Minibinder designs against ketohydroxyglutarate aldolase

The target was ketohydroxyglutarate aldolase from Azospirillaceae.

Target sequence: MPKITVNVLIADDKMDKFDEVIRACRRAGLQVEQEMPLTGTVTGLIESDVFDSLREIEGVSAVEVSRHIRTPPPIDQIQ

Starting binder sequence: QLVLTEEEERESERAMLRIAKESPVFSKLYNRVKRRLKTLSPEEQEALLEEFREYFSREYNDPPLMEYVLRMLRKAQ

Every structure and outcome here was predicted, and none was measured.

Design 1 made two edits, L29M and E51L, to the starting binder, which served as the first reference. L29, in helix 2, lay against target L9 and T39. E51, in helix 3, touched target M36 and L38 and hydrogen-bonded to the backbone of L38 and T39 and to the T39 side chain. Computed binding went down sharply, and both edits were dropped. M29 sat against target T39 and T41, while L51 retained only contact with target L38. Leucine cannot replace a carboxylate's hydrogen bonds to this loop, a plausible cost, although L29M may have contributed too.

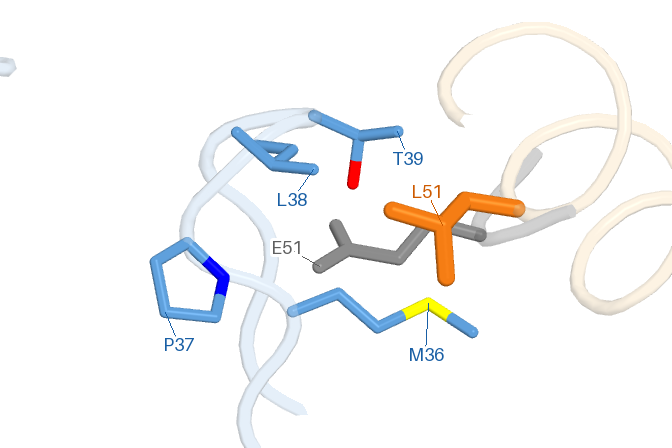
E51L beside target M36, P37, L38 and T39, with the old side chain gray, the new one orange and target residues blue. Dashes in these pictures mark polar contacts in a single prediction; the text follows the consensus of the predictions, so the two can differ.

Design 2 tried L17K in helix 1, where the leucine had no lasting contact with the target. The edit was predicted to be neutral and was not kept. The lysine also stayed clear of the target, so its charge presumably had no partner there.

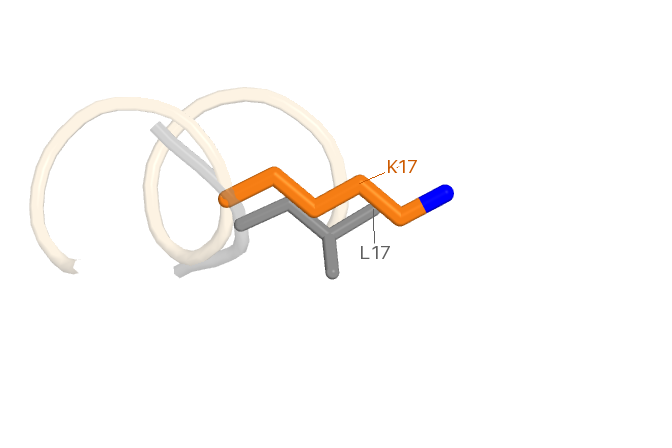
L17K, with no target residue near enough to show.

Design 3 introduced V25I in helix 2. The valine rested on the target strand residues L9, A62, V63 and E64. Predicted affinity increased, and this design became the reference. I25 still touched target L9, A62 and E64, gave up V63, and reached N7 and V8. Its extra carbon probably let it cover more of the surface across these two strands.

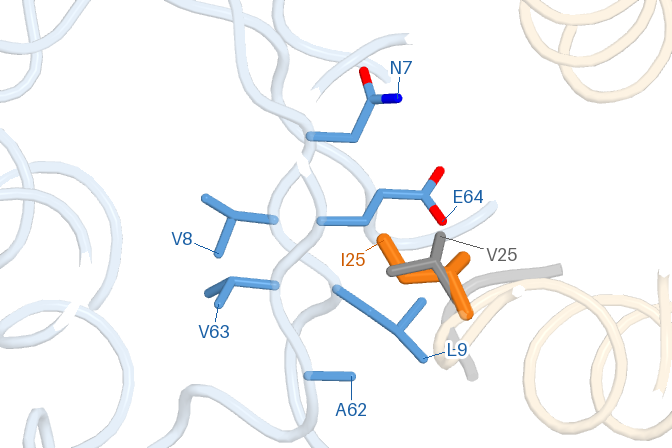
V25I among target N7, V8, L9, A62, V63 and E64.

Design 4 combined L29S and S57L. In the new reference, L29 touched target T39 and T41, while S57 in helix 3 had no regular target partner. Computed binding stayed about level, and neither edit was retained. S29 only grazed target L9, and L57 remained off the interface. Binder F52 and Y55 picked up contacts with target T39 and T41, respectively, which may have compensated for the missing leucine.

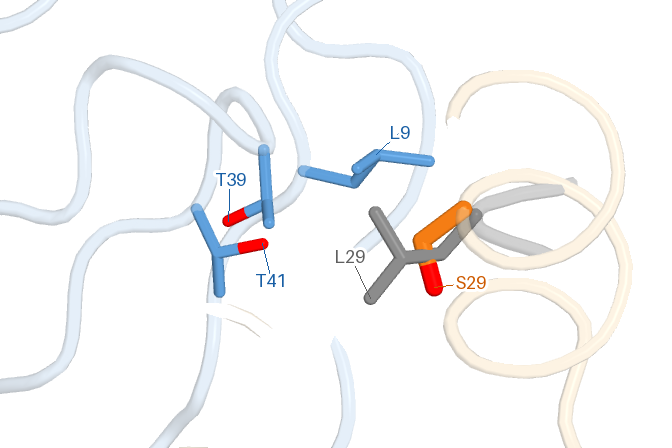
L29S near target L9, T39 and T41.

Design 5 paired I25Y with E54I. I25 lay across target N7, V8, L9, A62 and E64, and E54 in helix 3 hydrogen-bonded to target Q34. The design was predicted to bind more tightly, and both edits passed into the reference. Y25 kept the isoleucine's partners and added target V63, while I54 exchanged the hydrogen bond for contact with target M36. A few contacts disappeared, including the hydrogen bond from binder S23 to target E64. Broader coverage of the strands by the aromatic ring was a plausible explanation, but this design alone could not separate the two edits.

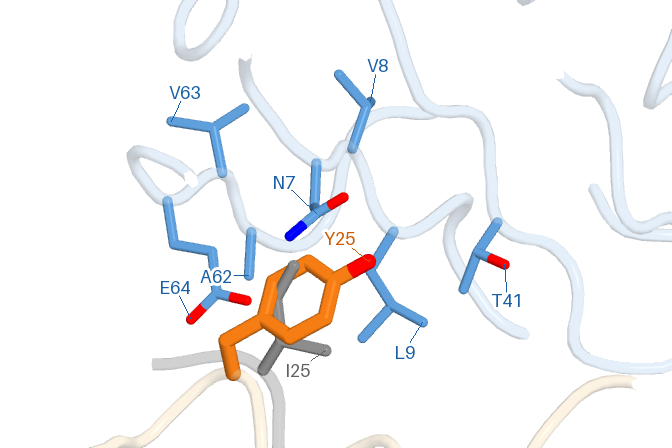
I25Y with target N7 to L9, T41 and A62 to E64.

Design 6 made the edit N61G at a binder loop position with no persistent target contact. Predicted affinity was essentially unchanged, and the reference stood. The glycine formed no contact either, and any added flexibility apparently mattered little.

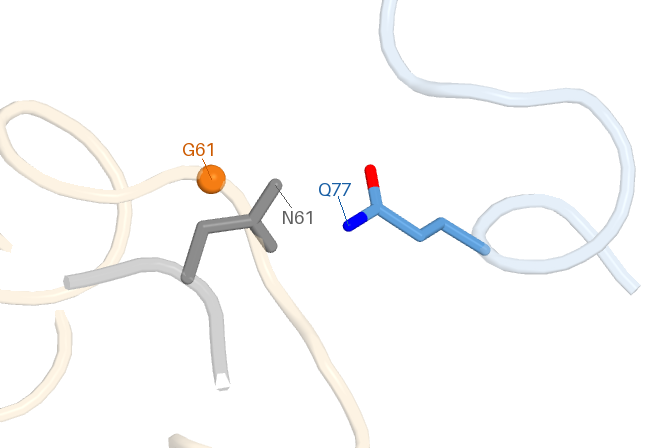
N61G with target Q77 nearby.

Design 7 placed L48P in helix 3, where the leucine leaned on target L38 and T39. The edit was predicted to be deleterious and was discarded. P48 touched only target L38. Target T39 also lost contact with binder L29, while gaining packing from binder V33 and E51. Proline lacks a backbone amide hydrogen and restricts backbone shape, so it may have disturbed the helix that presents E51 to the target loop.

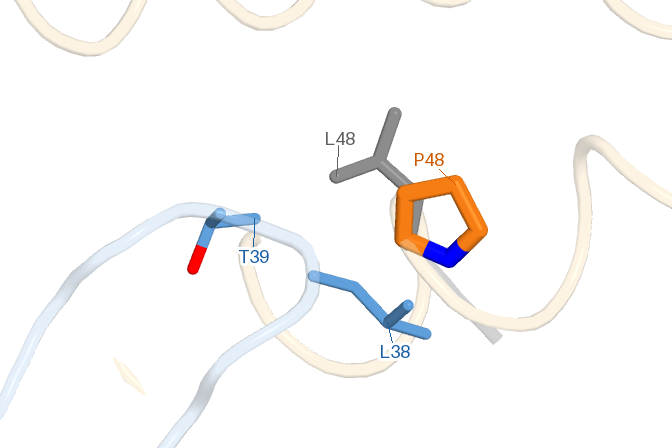
L48P next to target L38 and T39.

Design 8 carried K28I and F52T. K28, in helix 2, lay against target L9 and hydrogen-bonded to the backbone of target S61, whereas F52, in helix 3, only brushed target T39. Predicted affinity was much lower, and the reference was retained. I28 still touched target L9 but could not make the hydrogen bond, T52 remained marginal, and binder R32 lost contact with target M15. The cost could have come from the lost lysine bond, from poorer packing within the binder without the phenylalanine, or from both.

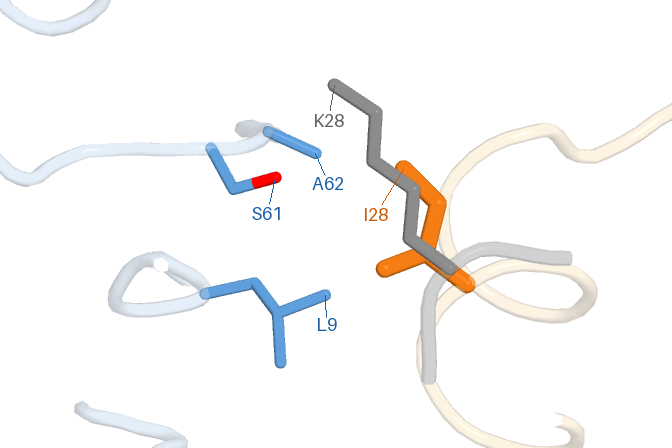
K28I beside target L9, S61 and A62.

Design 9 tested Y25K with I54Y. Y25 spanned target N7 to L9 and A62 to E64, and I54 touched target M36. This design was predicted to bind far more weakly and was set aside. K25 gained a salt bridge to target E64 and a hydrogen bond to N7, but no longer reached V8 or V63. Y54 lay against target Q34 and M36. The hydrogen bonds from binder Y55 to target E64 and from binder R58 to target Q34 were lost. The new polar contacts may have been a poor substitute for the ring's packing, though the bulkier residue at 54 could also have interfered.

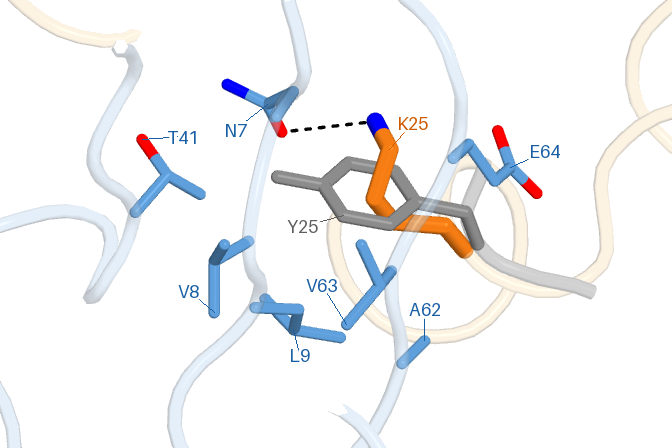
Y25K facing target N7 to L9, T41 and A62 to E64.

Design 10 combined A15M with the reversion I54E. Binder A15, in helix 1, was off the interface, and I54 rested on target M36. Computed binding hardly moved, so the reference kept A15 and I54. The new methionine found no target partner, while E54 regained its hydrogen bond to target Q34 and also touched M36. Either residue therefore seemed acceptable at 54. Unless A15M masked a difference, I25Y was the likely source of the gain in design 5.

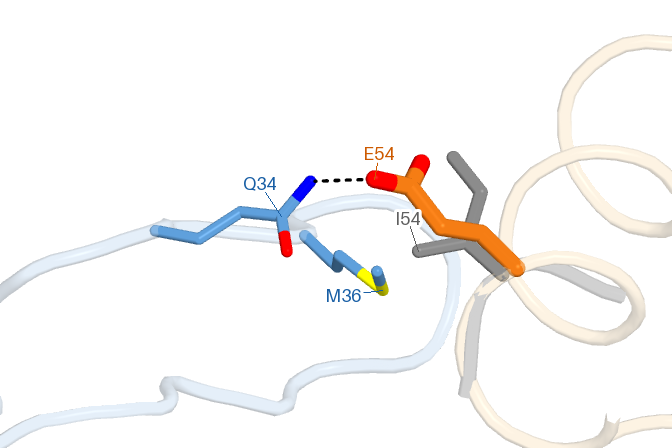
I54E alongside target Q34 and M36.

Design 11 tried P24T in helix 2, where the proline made no sustained target contact. It was predicted to be neutral and was not adopted. T24 did not engage the target either, which probably explains the tolerance so close to binder Y25.

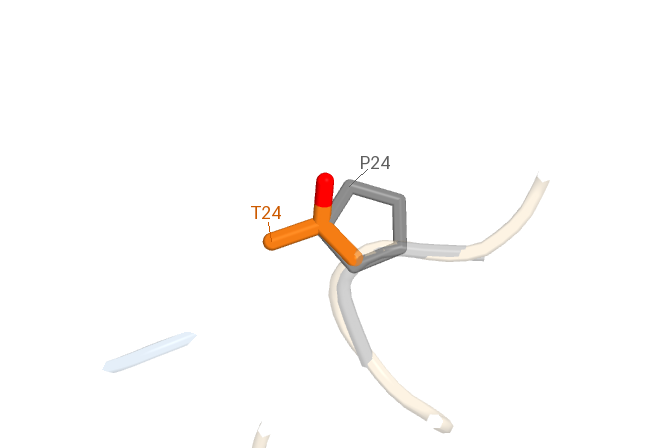
P24T, with no target residue within drawing range.

Design 12 joined L29I to E59D. L29 touched target T39. E59, in helix 3, hydrogen-bonded to target N7, S66 and the R67 backbone, formed a salt bridge with R67, and sat near the like charge of E64. Predicted affinity decreased, and the pair was dropped. I29 touched target T41 instead of T39. D59 kept the hydrogen bonds and the nearby like charge but lost the salt bridge, and binder Y55 lost its hydrogen bond to target E64. Either the shorter acid or the branching of isoleucine close to the helix backbone could have been responsible.

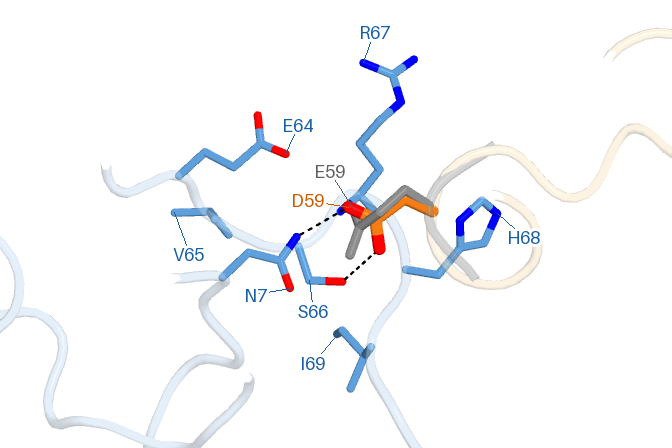
E59D with target N7 and the stretch from E64 to I69.

Design 13 made the single edit L29N, replacing the leucine that lay against target T39. Computed binding went down steeply, and L29 stayed. N29 touched target L9 instead. Binder Y25 lost target V63 and gained T41, binder Y55 lost target N7, and binder S23 regained its bond to target E64. An amide may be hard to satisfy in this partly nonpolar spot, and it seemed to unsettle both tyrosines. Polarity alone was not a sufficient explanation, since the smaller serine had been tolerated in design 4, albeit alongside I25 and S57L.

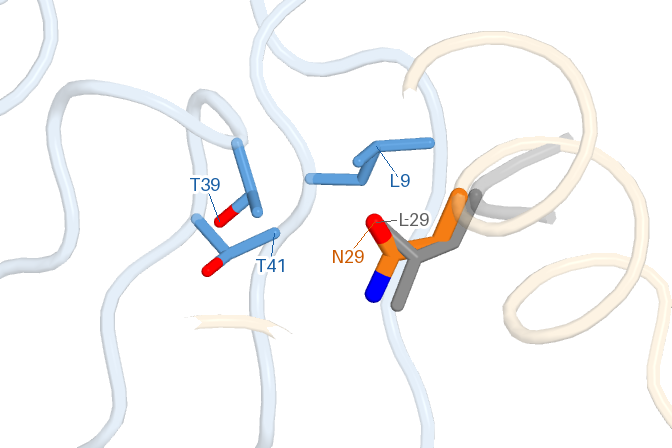
L29N amid target L9, T39 and T41.

Design 14 introduced A76S in helix 4, at a position without regular target contact. The design was predicted to bind about as tightly as the reference, which remained in place. S76 was also off the interface, so its hydroxyl presumably had little to offer.

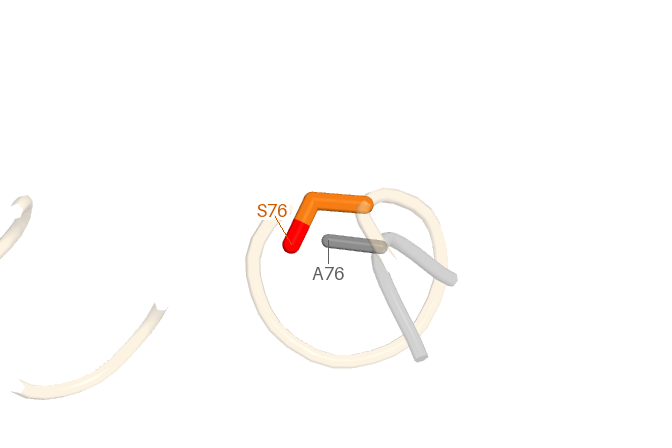
A76S, with no target residue close enough to appear.

Design 15 tested E59Q. The glutamate hydrogen-bonded to target N7, S66 and the R67 backbone, with its charge near both R67 and E64. Predicted affinity was about the same, and the edit was not carried forward. Q59 hydrogen-bonded to target N7 and the backbone of V65 and R67, and lay against S66 and R67. Losing the salt bridge may have been balanced by relief from the repulsion with target E64, so a negative charge seemed optional here.

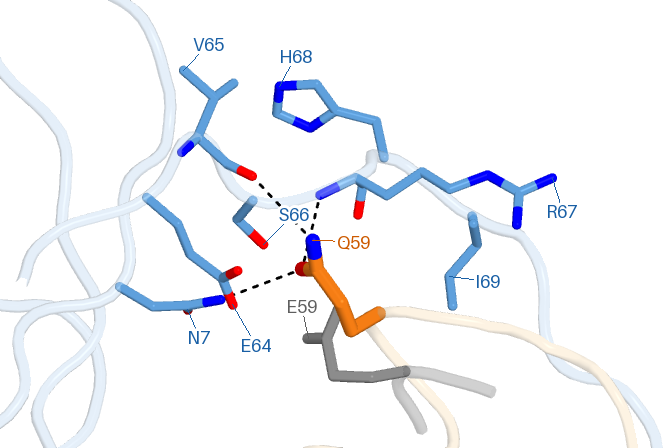
E59Q near target N7 and E64 to I69.

Design 16 reversed a charge in helix 1 with E11R, where the glutamate had no stable target partner. Computed binding showed no real change, and the reference kept E11. The arginine found no partner either, suggesting that this charge was too remote from the interface to matter.

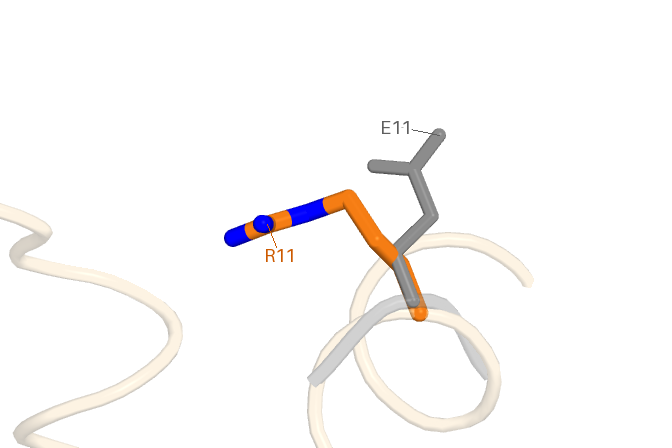
E11R, with no target residue near enough to draw.

Design 17 combined Y25G and K28N. Y25 covered target N7 to L9 and A62 to E64, while K28 touched target L9 and bonded to the S61 backbone. The pair was predicted to be strongly deleterious and was rejected. G25 made only a hydrogen bond from its backbone to target E64, and N28 scarcely reached target L9. Binder S23 gained a hydrogen bond to target E64 as binder Y55 lost one. Uncovering the target strands was the likely cost, perhaps with some loosening of the helix by glycine, but the share of each edit was unknown.

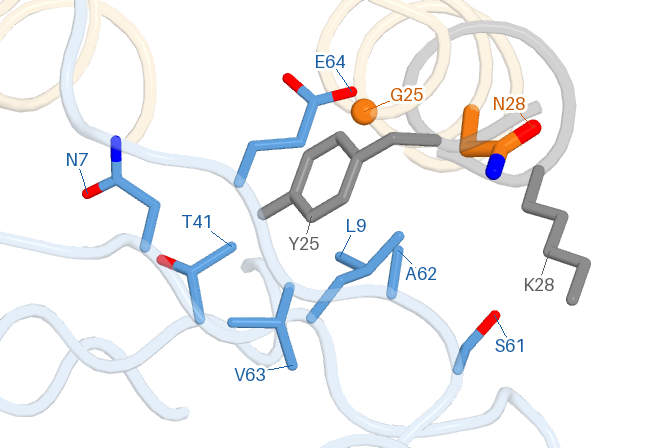
Y25G and K28N opposite target N7, L9, T41 and S61 to E64.

Design 18 tried L48S, replacing the leucine in contact with target L38 and T39. Predicted affinity held roughly steady, and the reference was unchanged. S48 only skimmed those two residues, while binder L40 came into contact with target L38 and may have compensated. The leucine's packing thus appeared dispensable, which supported a backbone explanation for the proline result in design 7.

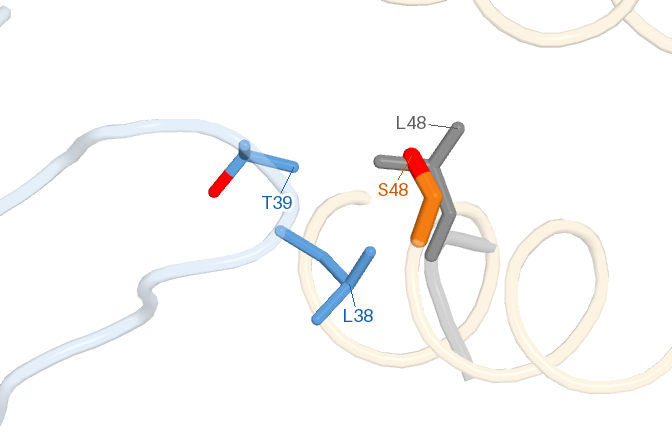
L48S beside target L38 and T39.

Design 19 paired R58Q with E59Q in helix 3. R58 hydrogen-bonded to target Q34 and T43 and lay against T43 and H68, while E59 bonded to target N7, S66 and R67. Together the edits were predicted to be neutral, and they were not kept. Q58 lost the arginine's side-chain contacts, but its backbone hydrogen-bonded to that of target H68 and I69. Q59 bonded to target N7 and the backbone of V65 and R67. One polar network seemed able to stand in for another here.

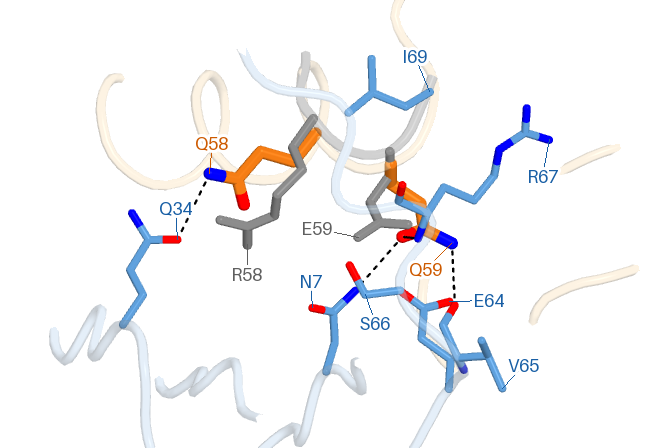
R58Q and E59Q with target N7, Q34, E64 to R67 and I69.

The best design overall was design 5, which differed from the start by V25Y and E54I. Its predicted affinity was higher than that of the starting binder, and its interface was modelled with confidence.

Final binder sequence: QLVLTEEEERESERAMLRIAKESPYFSKLYNRVKRRLKTLSPEEQEALLEEFRIYFSREYNDPPLMEYVLRMLRKAQ

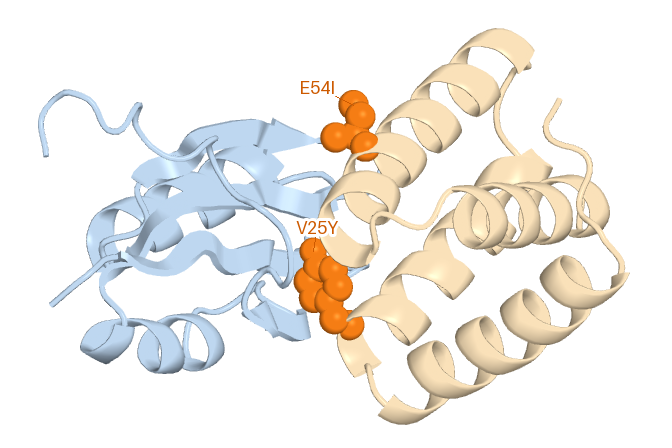
The final complex, with the target pale blue, the binder pale orange and the changed side chains Y25 and I54 as orange spheres.

The predictions favored a large side chain with a broad packing surface at binder position 25, over target N7 to L9 and A62 to E64. Isoleucine improved on valine, and tyrosine appeared better still. Nearby, they favored keeping K28, which both touched target L9 and reached the S61 backbone, and leucine at 29, against target T39. Glutamate at 51 suited the exposed backbone of target L38 and T39, although the evidence for both K28 and E51 came only from paired edits.

Several unedited binder residues also carried the modelled interface, so their preferences remained untested. R32 and R35 formed salt bridges with target D12, R36 bonded to the target L38 backbone, and Y55 and Y60 bonded to target E64 and R67, respectively. Elsewhere, helix 3 allowed some choice: leucine or serine at 48, isoleucine or glutamate at 54, and long polar side chains at 58 and 59, whether charged or not. Edits away from the interface brought no predicted gain.

Most clearly, the predictions argued against asparagine at binder position 29 and proline at 48. With less certainty, because those edits came in pairs, they also argued against lysine or glycine at 25, a shorter acid at 59, a small residue in place of F52, and nonpolar replacements that removed the hydrogen bonds from K28 or E51 to the target backbone.